Target, DUF3572 domain-containing protein from Hyphomicrobiales: MKGPRGMSPEAAEALAIQALSFLAEDSERLTRFFSVTGLDPAGIREASTAPGFLAGVLAYIASDEALATEFIAAASCSPDDIFRAHTALGGQPWEREIP

Starting antibody Fv, with heavy (HC) and light (LC) chains each numbered sequentially: VH: EVQLQQSGAELVKPGSSVKISCKTSGDSITNALINWVKQSHGKSLEWIGNINPRYGFLRYNQKFKGKATLTVDKSSSTAYIQLNSLTSEDSAVYYCARRDTSDSFDSSSSKIYWGQGTTLTVSS VL: DIVMTQSPASLSASVGDTVTITCRASEFIGNKLTWYQQKQGGSPQLLVYAASNLADAVPSRFSGSGSGTQFSLKINRLQPEDFGTYYCQHLSNSSWAFGGGTKLEIK

The predicted pose of the binder on its target:
Amino acid sequence: MKGPRGMSPEAAEALAIQALSFLAEDSERLTRFFSVTGLDPAGIREASTAPGFLAGVLAYIASDEALATEFIAAASCSPDDIFRAHTALGGQPWEREIP
Amino acid sequence: EVQLQQSGAELVKPGSSVKISCKTSGDSITNALINWVKQSHGKSLEWIGNINPRYGFLRYNQKFKGKATLTVDKSSSTAYIQLNSLTSEDSAVYYCARRDTSDSFDSSSSKIYWGQGTTLTVSS
Amino acid sequence: DIVMTQSPASLSASVGDTVTITCRASEFIGNKLTWYQQKQGGSPQLLVYAASNLADAVPSRFSGSGSGTQFSLKINRLQPEDFGTYYCQHLSNSSWAFGGGTKLEIK
């Protein structure tokens, strides 16, 4: 995963913000996000200031295949872009799955 | 069966920092929300905050922002609380408590697992 | 944030007595209310969940009631092992709020 093919921090941040907007645009998506992650509407502004928040949003999107497919279509990105953005934002080690 | 094992009692001087661990076994830590609770001697339980180990999301009670830092090491299935700038008012028993994340939107589930508690004494 | 107000703060009673502990939420919480018993030196132990359901192995002399903002824990025919401290708690995924506790002491 090292080397020049990583995503810039700025591009990764932009994609993560798109992912957050994607969740917020649909009330059912947003409700499920709060339920699964343990966040709530009252606390999300505060949570968004914590380190790793944007990486967490991407990890959530990636954890659900149907949701990830919808986001990829909406953002006109590739599945690999989600992974690259997550890594660039410091979101490890879920990439290191070993049989 | 899920179990939570906390690190041992701490006796520390004012102004120092301490890190308390909470190792979970019996199920993946990534299926949980890990909560931390403070109980000063003879007083009620106070919620400090929680962490979602799978996604890294954090919540803090406003009272404890800046005092407590919650982290997790998924590879060792261990959650941590770090307490900084310790004073005698930080002397308490600290508990970790695990609540499983659920497909249900109802949060009244009885699946809460408590650690044994870690006594912190801050004394000059 | 939701504030849980628990009363009384302490209570002296004799073995065999019936006692009632109350808990009030600052806003509507439905039935999302949990009761714990904590004996000296121990972790909180679940007694009642969802306001009125007894946890496994809890004696039937314990009962919880209430909904919305007002809740009660009743203990019939107190036994020596029932003395300790009792807490109510509003339980949600995003935050926890505890009552101030009720210390139940032997008279």

All structures here were computed, and every statement about binding rests on a prediction rather than a measurement.

## Step 1: HC F57->V

The starting design was the first reference. Its HC F57, in CDR-H2, packed against target F33, T37, L39, F53, G56 and V57. Introducing F57->V sharply decreased predicted affinity. The variant could not be placed on the target with confidence. Valine is hydrophobic but probably too short to span this largely nonpolar patch.

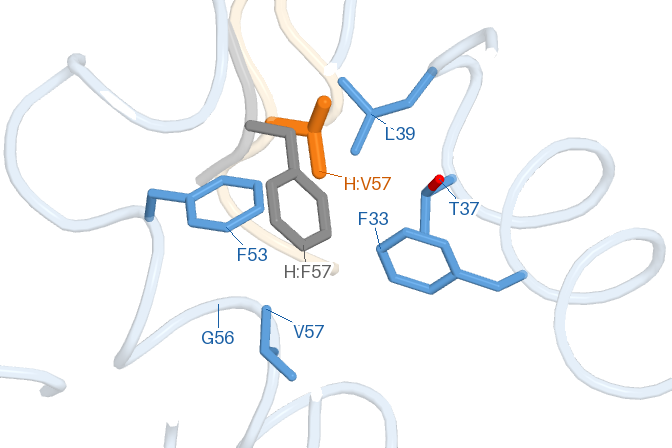
HC F57->V laid onto the reference pose, with the old side chain gray, the new one orange and target F33, T37, L39, F53, G56 and V57 blue. Throughout, dashed lines are the polar contacts of just the one model drawn; some don't hold up in repeat predictions, and the text doesn't count them.

## Step 2: HC N52->T

HC N52, also in CDR-H2, hydrogen-bonded to the backbone of target T37. Per the model, N52->T probably impaired recognition of the target. No reliable pose emerged. Threonine can form hydrogen bonds, but its hydroxyl may not reach as far as the asparagine amide.

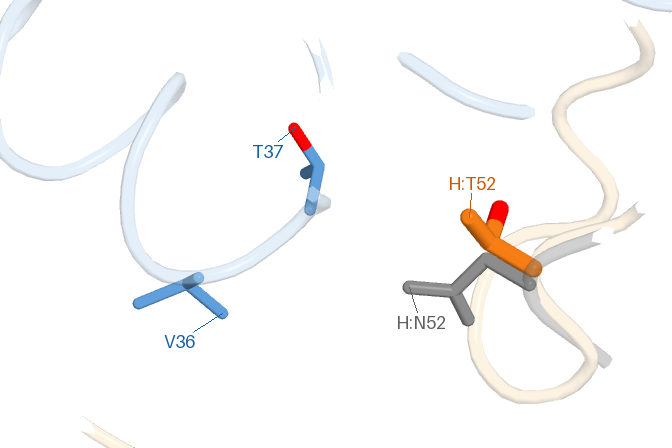
HC N52->T with target V36 and T37.

## Step 3: HC Y55->R

The next replacement was Y55->R in HC CDR-H2, where tyrosine lay against target V36, T37, A59, Y60 and S63 and hydrogen-bonded to S63. Relative to the reference, computed affinity was greatly lowered. The binding geometry became uncertain. A flexible, charged chain likely suited this uncharged helical surface less well than a flat ring.

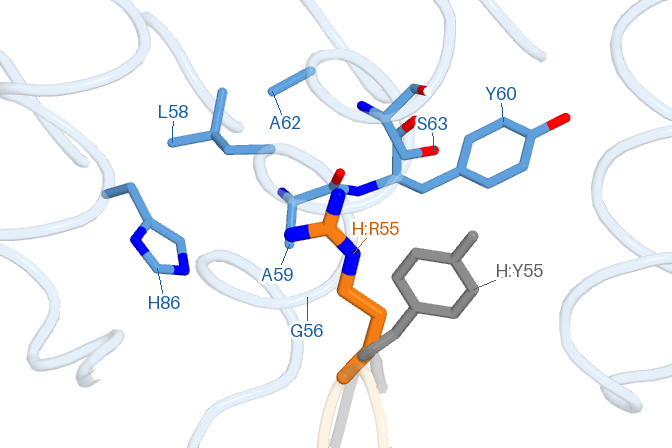
HC Y55->R laid onto the reference pose, with target G56, A59, Y60 and S63 among the residues drawn.

## Step 4: HC N52->L

This step put leucine in place of the asparagine that bonded to the target T37 backbone. N52->L made the Fv a much poorer predicted binder, with no trustworthy pose. Leucine is near asparagine in size, but its side chain cannot hydrogen-bond. Together with step 2, this suggested that the site needed both polarity and the right reach.

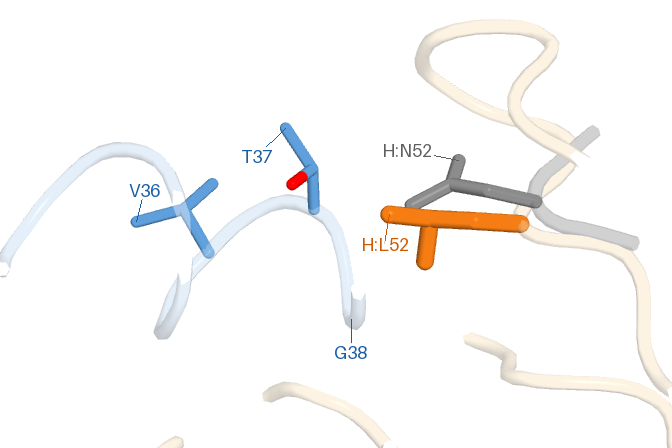
HC N52->L laid onto the reference pose, beside target V36, T37 and G38.

## Step 5: HC F57->H

Histidine replaced the phenyl ring that sat among target F33, L39, F53 and their neighbors. In modelled binding, the F57->H variant was severely impaired. Its position on the target was left unresolved. Histidine is aromatic but smaller and more polar, so the patch apparently required bulk and hydrophobicity together.

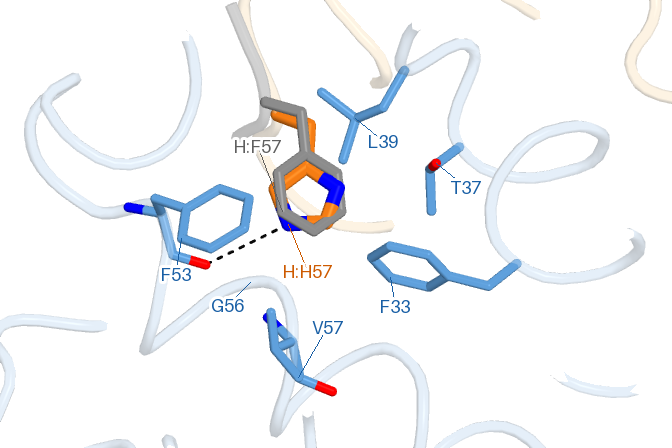
HC F57->H with target F33, T37, L39, F53, G56 and V57.

## Step 6: HC R59->G

HC R59, in CDR-H2, rested on target L39 and formed a salt bridge with target D40. Introducing R59->G increased predicted affinity, and the variant became the reference. Glycine made no persistent target contact, so the contacts did not explain the gain. Removing a long side chain may have eased crowding beside this target loop.

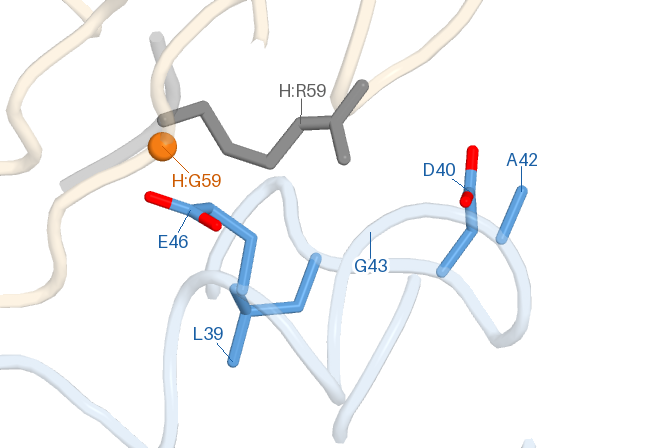
HC R59->G with target L39, D40, A42, G43 and E46.

## Step 7: HC F57->V

Valine was tried again, now alongside HC G59, in place of the ring covering the patch around target F33 and F53. Per the model, F57->V probably impaired recognition severely. Once more there was no dependable pose, suggesting that the need for a large hydrophobic group held in both backgrounds.

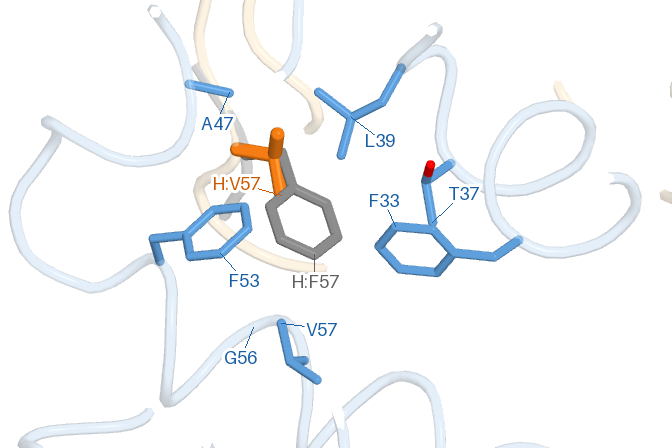
HC F57->V laid onto the reference pose, with target F33, L39, F53 and V57 among the residues drawn.

## Step 8: HC Y55->F

Y55->F removed the hydroxyl from a ring that, in the current reference, touched target T37, A59, Y60 and S63 and hydrogen-bonded to S63. Computed affinity was raised, and the replacement was carried forward. Phenylalanine lost the hydrogen bond, kept the packing and also reached target V36. Given the arginine result, nonpolar ring packing seemed to be what mattered here, and the hydroxyl may not have repaid the cost of shedding water.

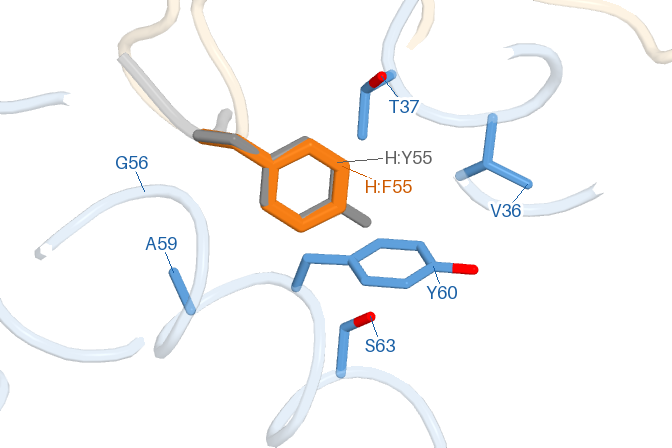
HC Y55->F with target V36, T37, G56, A59, Y60 and S63.

## Step 9: HC S102->Y

HC S102, in CDR-H3, had no stable contact with the target. Relative to the reference, S102->Y gave a roughly equivalent predicted binder and was not adopted. Tyrosine found no lasting contact either, probably because the position lay too far from the target surface.

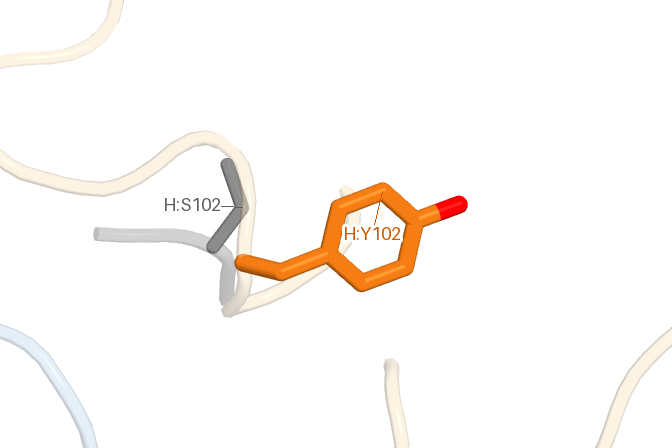
HC S102->Y, with no target residue close enough to draw.

## Step 10: HC L58->I

HC L58, in CDR-H2, only grazed target A47, A50 and P51. In modelled binding, the L58->I variant was improved, and it became the reference. Isoleucine had no consistent target contact, and LC S94 stopped packing on target D40, so the contacts offered no explanation. The beta-branched side chain may have steadied the backbone next to HC F57.

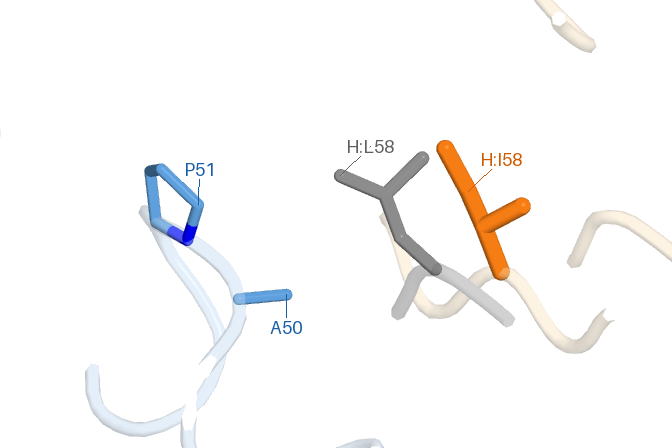
HC L58->I with target A50 and P51.

## Step 11: HC R99->H

HC R99, in CDR-H3, hydrogen-bonded to the backbone of target S35. Introducing R99->H decreased predicted affinity. Histidine held no target contact, likely being too short. HC N50 and N52 also lost their backbone bonds to target G38 and V36, respectively, and HC L33 left G38. New packing of HC F55 on target V36 and T37, and a bond from the HC V72 backbone to target Q92, apparently did not compensate.

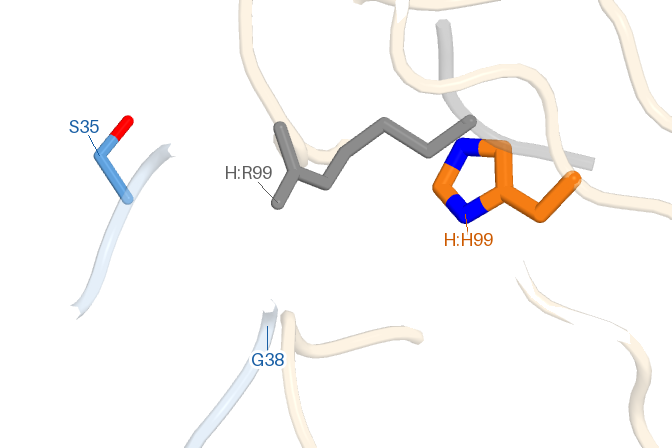
HC R99->H with target S35 and G38.

## Step 12: HC S104->D

HC S104, in CDR-H3, lightly brushed target R32, S35 and V36. Per the model, S104->D probably impaired recognition. The aspartate's backbone hydrogen-bonded to target S35, and HC F55 and F105 gained packing on target T37 and T31, respectively, while LC N93 lost target F34. The cause was unclear, though a carboxylate near the interface without a salt bridge may have been costly to desolvate.

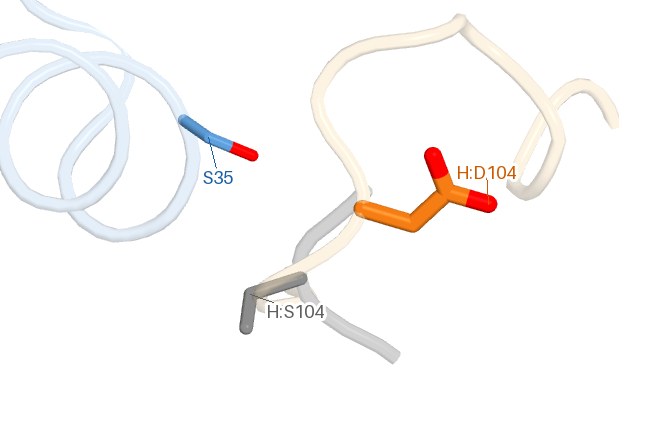
HC S104->D with target S35, the old binder laid onto the new pose.

## Step 13: HC S102->Y

S102->Y was repeated with HC I58 present, again replacing a serine with no regular target partner. Computed affinity was neither clearly raised nor lowered, and the reference stood. Tyrosine again stayed off the target. Nearby, the HC S104 backbone bonded to target S35 and HC F105 met target E28, with no evident benefit.

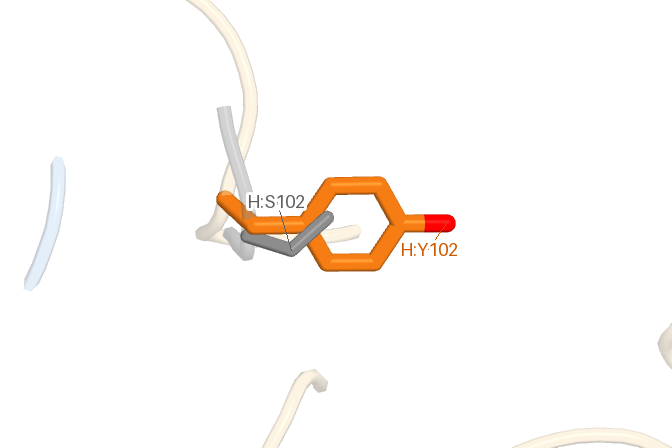
HC S102->Y, with no target residue within drawing range.

## Step 14: HC L33->R

HC L33, in CDR-H1, packed on target G38. Relative to the reference, L33->R made the Fv a far poorer predicted binder. Arginine merely skimmed target S35 through G38. HC N50 lost its bond to the G38 backbone, and HC N52 lost its V36 bond and T37 packing, although contacts formed elsewhere with target T37, D40 and Q92. Glycine permits a close approach, which the long, charged side chain probably disrupted.

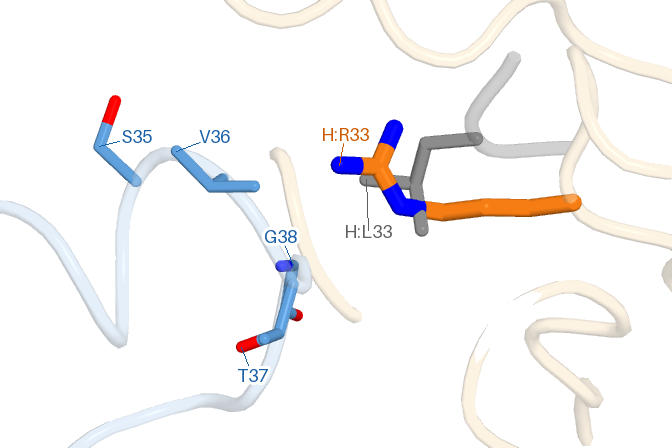
HC L33->R with target S35, V36, T37 and G38.

## Step 15: HC R54->T

HC R54, in CDR-H2, made only glancing contact with target S63. In modelled binding, the R54->T variant was essentially unchanged, and it was not kept. Threonine just grazed target A59, and the pose shifted. HC N50 traded target G38 for a hydrogen bond to target R96, and HC F55 gained target V36 and T37, while HC N52 lost packing on target T37 and HC F57 on target F33. These changes may have offset one another.

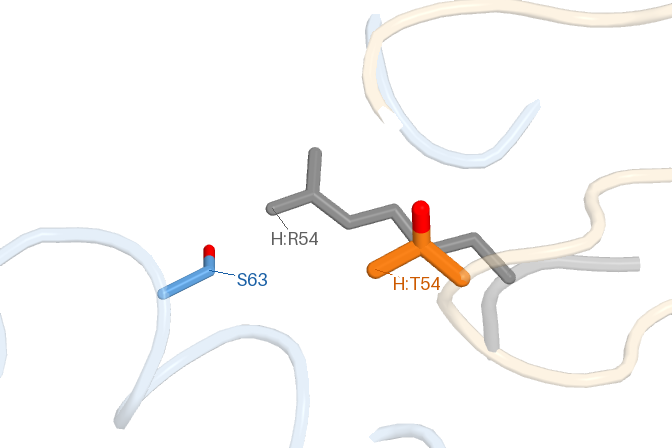
HC R54->T with target S63.

## Step 16: LC S94->I

LC S94, in CDR-L3, hydrogen-bonded to target D40. Introducing S94->I greatly decreased predicted affinity. Isoleucine packed on target D40 and P41 without that bond. LC N93 lost target F34 and G38, while HC F105 gained target R32. A bulky nonpolar group probably deprived the carboxylate of a partner and displaced the neighboring asparagine.

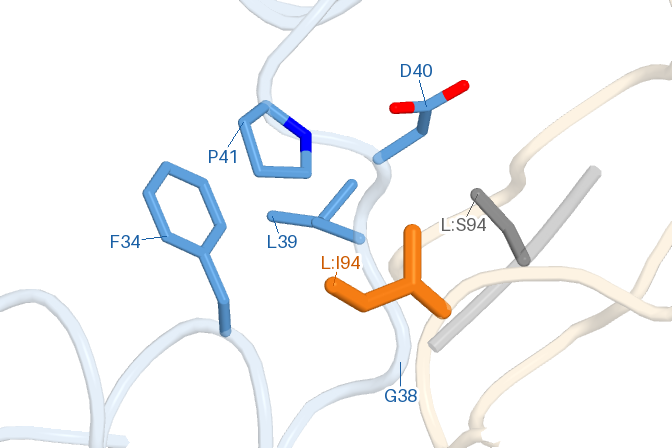
LC S94->I with target F34, G38, L39, D40 and P41.

## What the target wants

The best design combined HC R59->G, Y55->F and L58->I, all in CDR-H2. It had a confidently modelled interface and was predicted to bind far better than the start.

Final sequence: VH: EVQLQQSGAELVKPGSSVKISCKTSGDSITNALINWVKQSHGKSLEWIGNINPRFGFIGYNQKFKGKATLTVDKSSSTAYIQLNSLTSEDSAVYYCARRDTSDSFDSSSSKIYWGQGTTLTVSS VL: DIVMTQSPASLSASVGDTVTITCRASEFIGNKLTWYQQKQGGSPQLLVYAASNLADAVPSRFSGSGSGTQFSLKINRLQPEDFGTYYCQHLSNSSWAFGGGTKLEIK

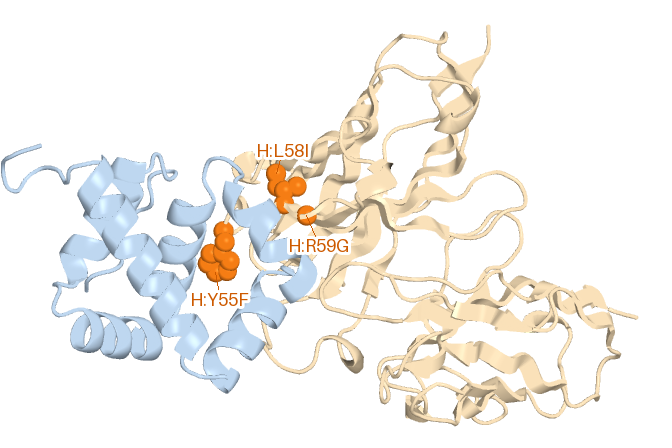
The final complex, with the target pale blue, the binder pale orange and the side chains that differ from the start as orange spheres.

The predictions favor two nonpolar rings against the target's helices. HC F57 covers target F33, T37, L39, F53, G56 and V57, and HC F55 lies on target A59, Y60 and S63.

They also favor precise hydrogen bonding to the target backbone from S35 to G38: HC R99 to S35, HC N52 to V36 and T37, and HC N50 to G38. Beside these, the nonpolar HC L33 suits target G38, and the small, polar LC S94 suits target D40. Glycine at HC 59 and isoleucine at HC 58 are preferred for reasons the contacts leave open, while HC 54 and 102 tolerated the replacements tried.

HC N50 was never varied, nor were the other final contacts: HC K65 with target E46, HC K74 with target Q92, HC T101 with target V36, and LC N93 with target F34 and G38. Their individual worth is unknown.

The predictions argue against a smaller or more polar side chain at HC 57, arginine at HC 33 or 55, and aspartate at HC 104. They also disfavor giving up the hydrogen-bonding side chains at HC 52, HC 99 and LC 94.